# Fitting a helical minibinder to a DUF2384 protein

Let's begin with a tryptophan. It sits in a helix of our target, a DUF2384 domain-containing protein from Burkholderiales, amid greasy side chains flanked by loops bearing arginine and proline.

Here is the target: MSITGYGGSGAPRVPREAPAAKAAAPVAATDYLGVYQAGPMERIRLVKSGVPASALDAMARSMAVSKEKLVGTLGLPRATVDRKSRENKALSPDEGSRVLGMSRLVGQVQAMVQESGRPEGFDAATWVARWLERPLPALGGQRPAELMDTPEGQALVADLVARMQSAAYA

And here is our 72-residue starting binder: MSSREEIEAFYDSYFEARLELLDAQRAAARRRIRSGGGSSSLRRRLRELESQIRAARDGRRRFRRAVRRARR

Every structure and binding outcome you will meet is computed rather than measured.

That tryptophan is the target's W127, and the binder's first helix lays E20 and L21 against it. Earlier turns meet the target's loop around P137, and later ones reach G117 and E120. Each design is compared with the best so far, the incumbent.

## R32S

When R32S is introduced, predicted binding improves. The binder's arginine, late in helix 1, only grazes the target's S116 and G117. Serine hydrogen-bonds to the backbone of target R118, and binder A28 gains a backbone bond there too. A short side chain plausibly lets the loop settle closer. This becomes the incumbent.

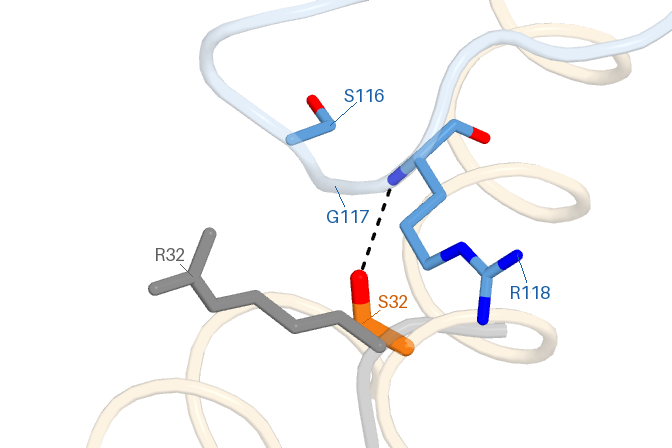
R32S beside target S116, G117 and R118, with the old side chain gray, the new one orange and the target's residues blue. In every panel, a dashed line is a polar contact in that particular model; a bond that most other predictions lack is treated as absent in the text.

## S35A

If S35A is made, binding is likely to be comparable. Further along helix 1, alanine gives up serine's hydrogen bond to target R118 but still touches that residue, so the bond seems dispensable. We keep serine.

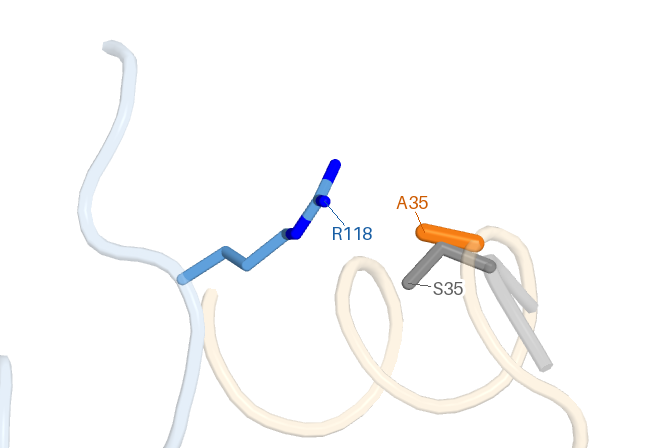
S35A beside target R118.

## S13K/R31D/L42A

Introduce S13K/R31D/L42A and you get a steep predicted decline, with no reliable pose. In the incumbent, S13 touches target R134, R31 bonds to the backbone of target R118 and E120, and L42 brushes target S116. Lysine near arginine, or aspartate near glutamate, could be repulsive, but we cannot separate the effects. All three are dropped.

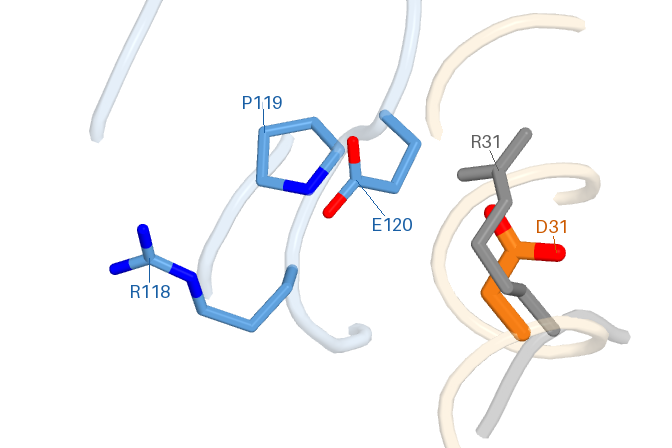
R31D beside target R118, P119 and E120.

## Q52L

Our annotation for Q52L reads: predicted to bind worse. On helix 2, glutamine skims target Q165, whereas leucine rests on target A167. Elsewhere, hydrogen bonds rearrange and binder Y14 loses target M164. These mixed changes offer no clear explanation, and the incumbent stays.

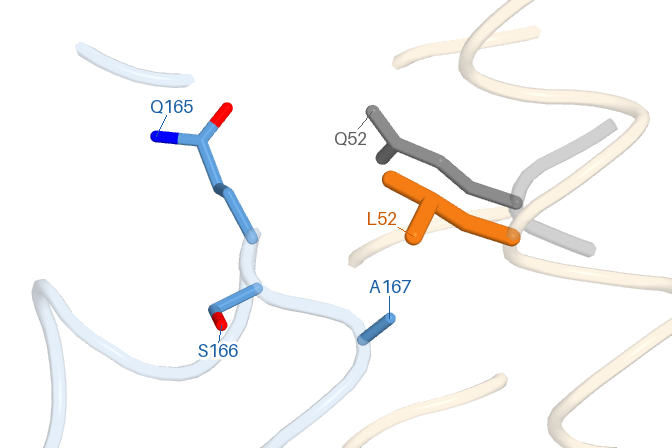
Q52L near target Q165, S166 and A167.

## E20D/A28V/A55L

With E20D/A28V/A55L, the binder is expected to bind far less tightly, and its placement is uncertain. The incumbent's E20 lies on target W127 and forms salt bridges with R130 and R134; A28 nestles against target G117 and R118; A55 has no lasting contact. Aspartate may fall short, or valine may crowd the loop. We keep none.

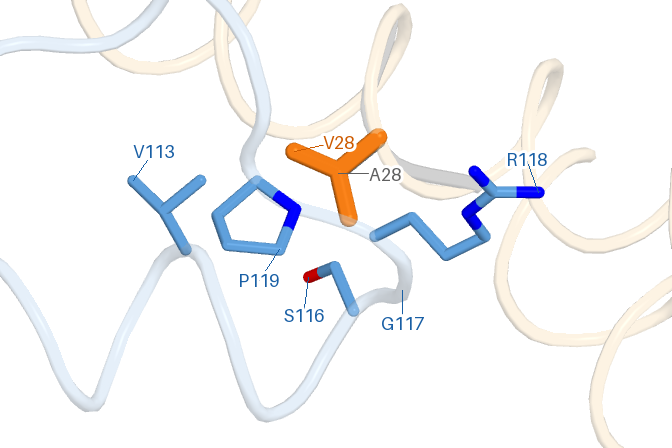
A28V, overlaid on the incumbent's pose, with target V113 and S116 through P119.

## E20F/A28M/A29K/R31M

When E20F/A28M/A29K/R31M enters the incumbent, predicted binding falls sharply, leaving no trustworthy pose. Phenylalanine cannot make E20's salt bridges, nor methionine R31's side-chain hydrogen bonds. Both alanines, close to target G117, also grow much larger. Any of these could be responsible, and the set is discarded.

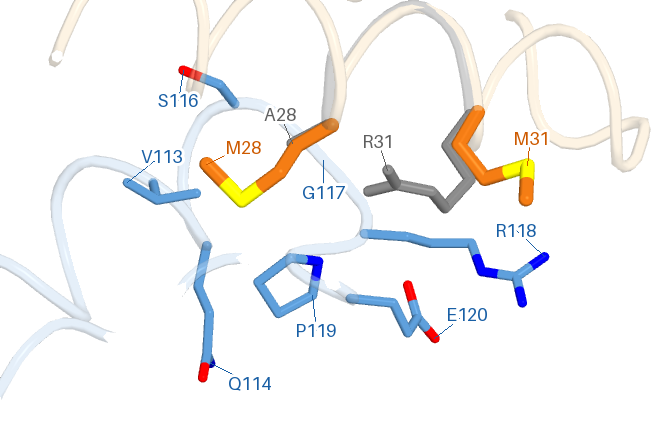
A28M/R31M, overlaid on the incumbent's pose, with target V113, Q114 and S116 through E120.

## F10S/Y14M/E16T

If F10S/Y14M/E16T is made, binding is likely to be better. We are now early in helix 1. Serine keeps phenylalanine's contacts with target P135 and P137, trading G141 for L136. Methionine keeps target Y169 and exchanges M164 for P137, while binder L21 picks up M164. Threonine surrenders a salt bridge to target R134. Slimmer side chains may seat the helix better, though the credit belongs to the group. This is our new incumbent.

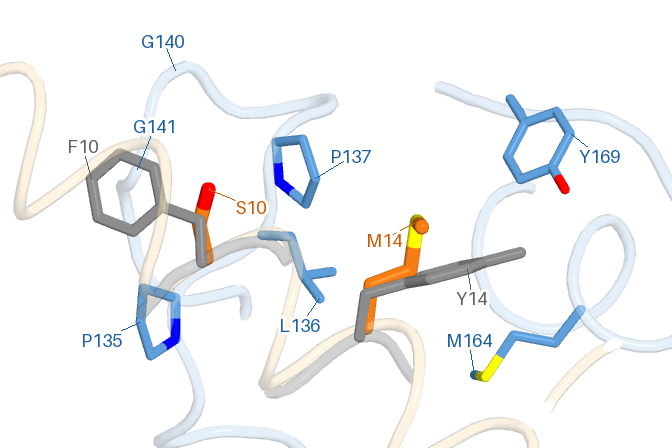
F10S/Y14M among target P135, L136, P137, M164 and Y169.

## R18Q

Introduce R18Q and the prediction is a decline in binding. This helix 1 arginine lightly touches target M164, S166 and A167; glutamine leans on Y169 instead. Arginine's reach or charge may matter, but such faint contacts cannot settle it. Arginine stays.

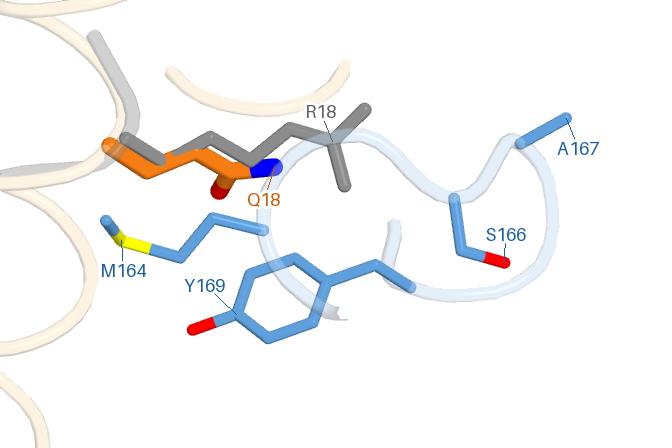
R18Q near target M164, S166, A167 and Y169.

## S2T

For S2T, the annotation is no predicted difference. At the binder's tip, serine hydrogen-bonds to the backbone of target G140, which threonine merely brushes. That peripheral bond apparently matters little, and the incumbent stands.

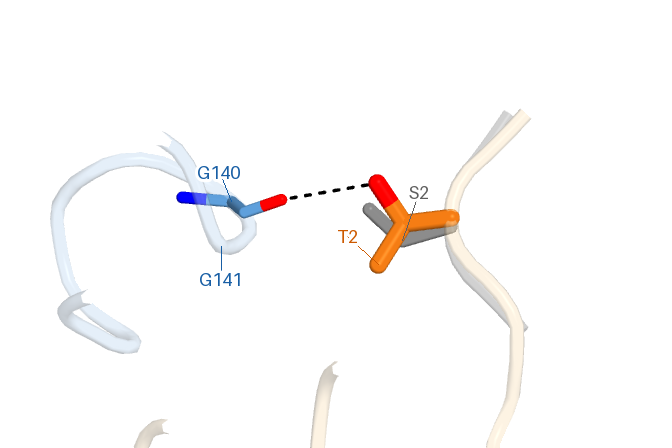
S2T near target G140 and G141.

## A17Y/A27V/L42F/R45M

With A17Y/A27V/L42F/R45M, we expect much weaker binding, and no dependable pose emerges. Notice that binder A17 lies just within reach of target W127, W131, R134 and M164, where tyrosine may not fit. But A27 near target R118 and L42 near S116 also gain bulk, and methionine cannot replace R45's hydrogen bond to S116. The cause stays open, and we drop the set.

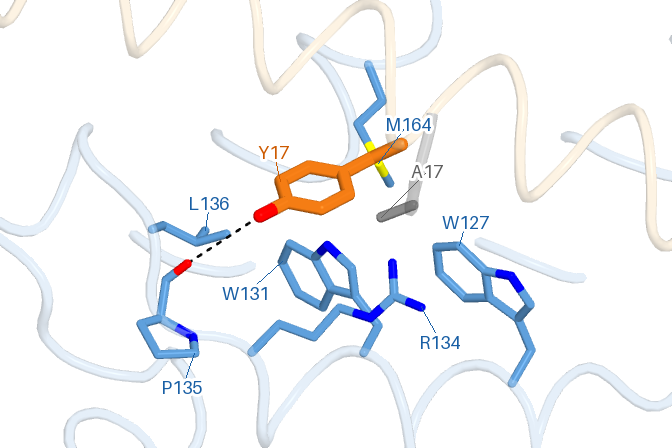
A17Y among target W127, W131, R134, P135, L136 and M164.

## S35A on the updated incumbent

When S35A goes into this incumbent, predicted binding holds steady. Again a hydrogen bond to target R118 gives way to simple packing, while binder S13 gains contact with target R134. Serine remains.

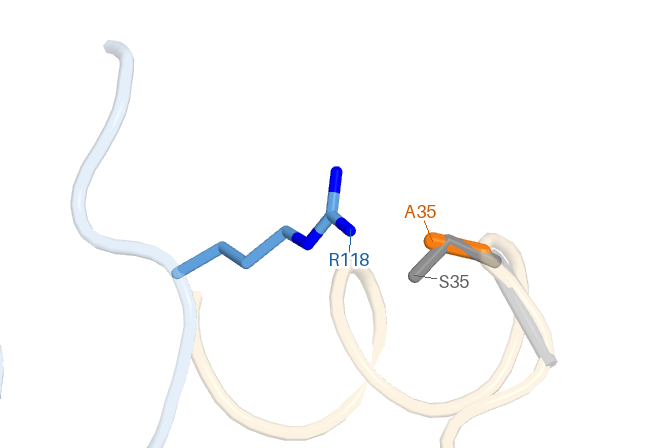
S35A next to target R118.

## R34A

If R34A is made, binding should be comparable. Neither side chain at this late helix 1 position holds on to the target. Binder A29 gains a backbone bond to target S116, without evident benefit, so nothing is carried forward.

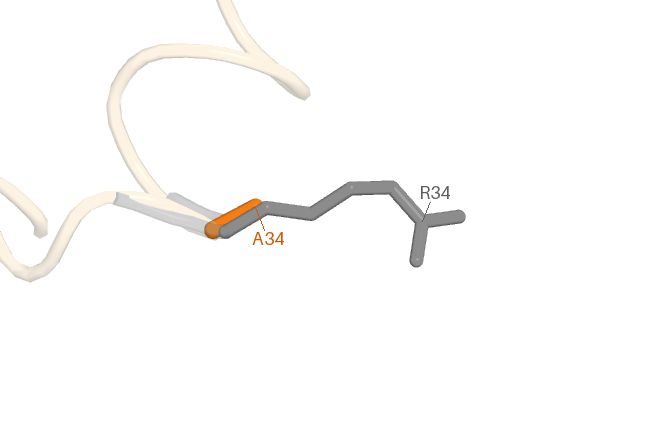
R34A, with no target residue close enough to draw.

## S13G/E20K/L21M/L49G

Introduce S13G/E20K/L21M/L49G and predicted binding drops steeply, with no credible pose. Lysine reverses the charge of E20, which bonds to target W127 and R134. Methionine replaces a leucine packed against target F122, W127 and M164. Glycines replace residues near target P135 and S116 and could loosen both helices. With several suspects, we retain the incumbent.

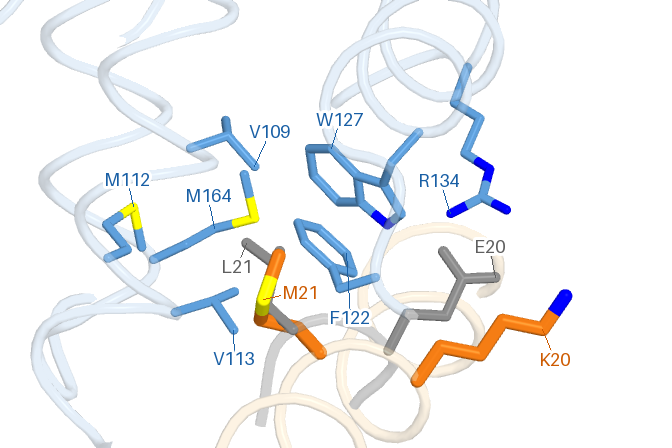
L21M/E20K, overlaid on the incumbent's pose, with target M112, F122, W127, R134, M164 and neighbors.

## S10M

We annotate S10M as predicted to bind no differently. Methionine keeps serine's contacts with target P135, L136 and P137 and adds G141. Extra bulk here seems tolerated but unrewarded, so serine stays.

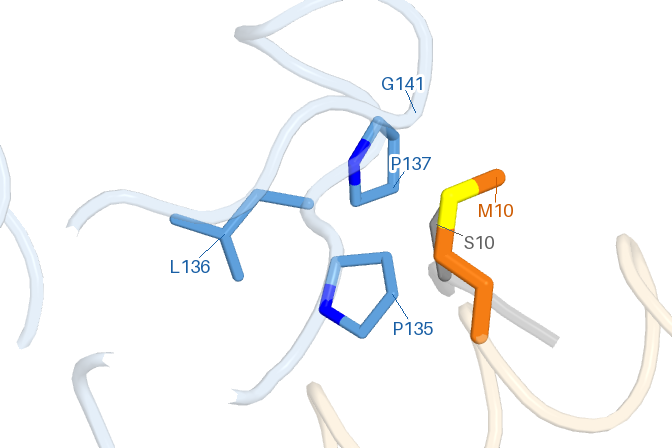
S10M against target P135, L136, P137 and G141.

## S13N/Q25M/A27N/Q52L

With S13N/Q25M/A27N/Q52L, the binder is expected to bind more tightly. N13 hydrogen-bonds to the backbone of target P135, where serine only packed, and touches R134. M25 loses glutamine's bond to the target's M112 backbone but packs across M112, V113, S116 and Q165, a partly greasy surface that plausibly suits it. N27 loses alanine's faint touch on target R118.

L52, replacing an unengaged glutamine, meets target Q165 and A167. Remember that Q52L alone hurt an earlier incumbent: either its context has changed or its companions outweigh it. All four are carried forward.

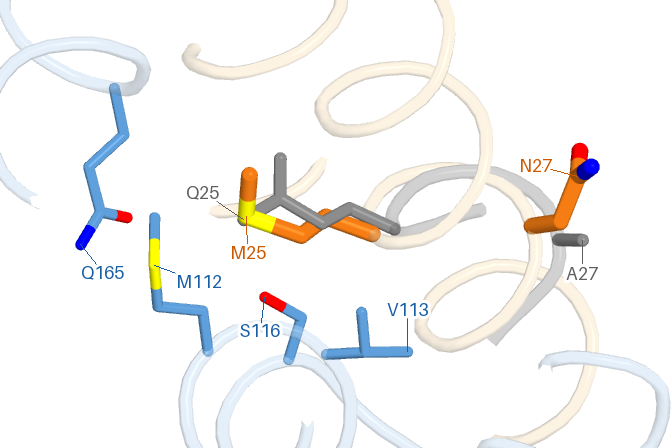
Q25M/A27N, shown with target M112, V113, S116 and Q165.

## N13Y/L21F/S35E

When N13Y/L21F/S35E is introduced, predicted binding declines. Tyrosine rests on target W131 and R134 but loses the bond to P135. Phenylalanine extends leucine's contacts to target V109, V113, F122 and V161, and glutamate forms a salt bridge with target R118. Yet binder A17 loses W131, M25 loses S116, and R31 trades its bond to R118's backbone for one to P119, nearing R118's like charge. Added bulk may shift the helix, though no mutation is isolated. The incumbent stands.

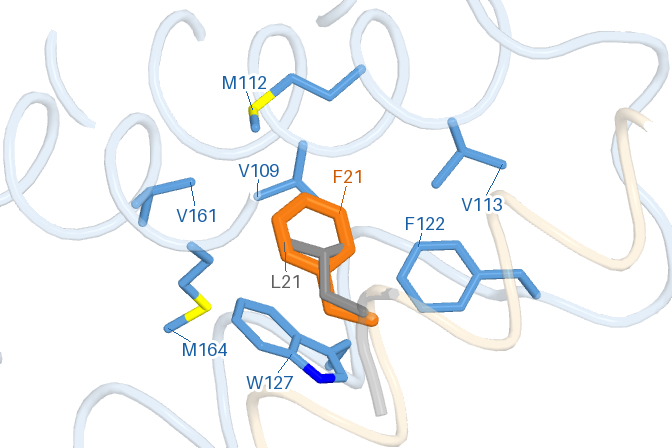
L21F among target V109, M112, V113, F122, W127, V161 and M164.

## What this target wants

The overall best design combines R32S, F10S/Y14M/E16T and S13N/Q25M/A27N/Q52L. It has a confidently modelled interface and is predicted to bind far better than the start.

Its sequence is: MSSREEIEASYDNMFTARLELLDAMRNAARRSIRSGGGSSSLRRRLRELESLIRAARDGRRRFRRAVRRARR

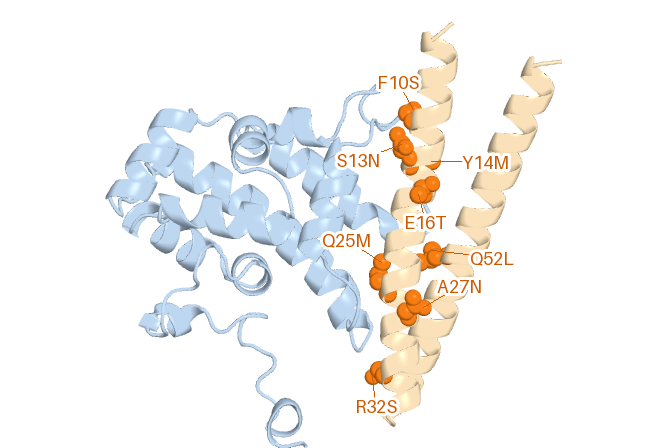
The final complex, with the target pale blue, the binder pale orange and side chains that differ from the start as orange spheres.

The predictions favor an interface carried by helix 1. In the middle, they favor aliphatic L21 and M25 on the target's patch around M112, V113, W127 and M164, with small A17 and A24 alongside. Toward the target's P135–P137 loop, the favored design offers N13 for hydrogen bonding and M14 for packing, while position 10 accepts serine or methionine. At the target's S116–E120 loop, the predictions favor small residues at 28 and 32, with R31 bonding to the backbone. Binder position 18 prefers arginine to glutamine, whereas 2, 34 and 35 tolerate the modest mutations tried alone.

They also counsel against replacing the binder's E20 or R31, or enlarging A17 or A28. Every design doing so suffers a large predicted loss, although each carries other mutations too. And extra contacts alone are no reason to enlarge a side chain on this target.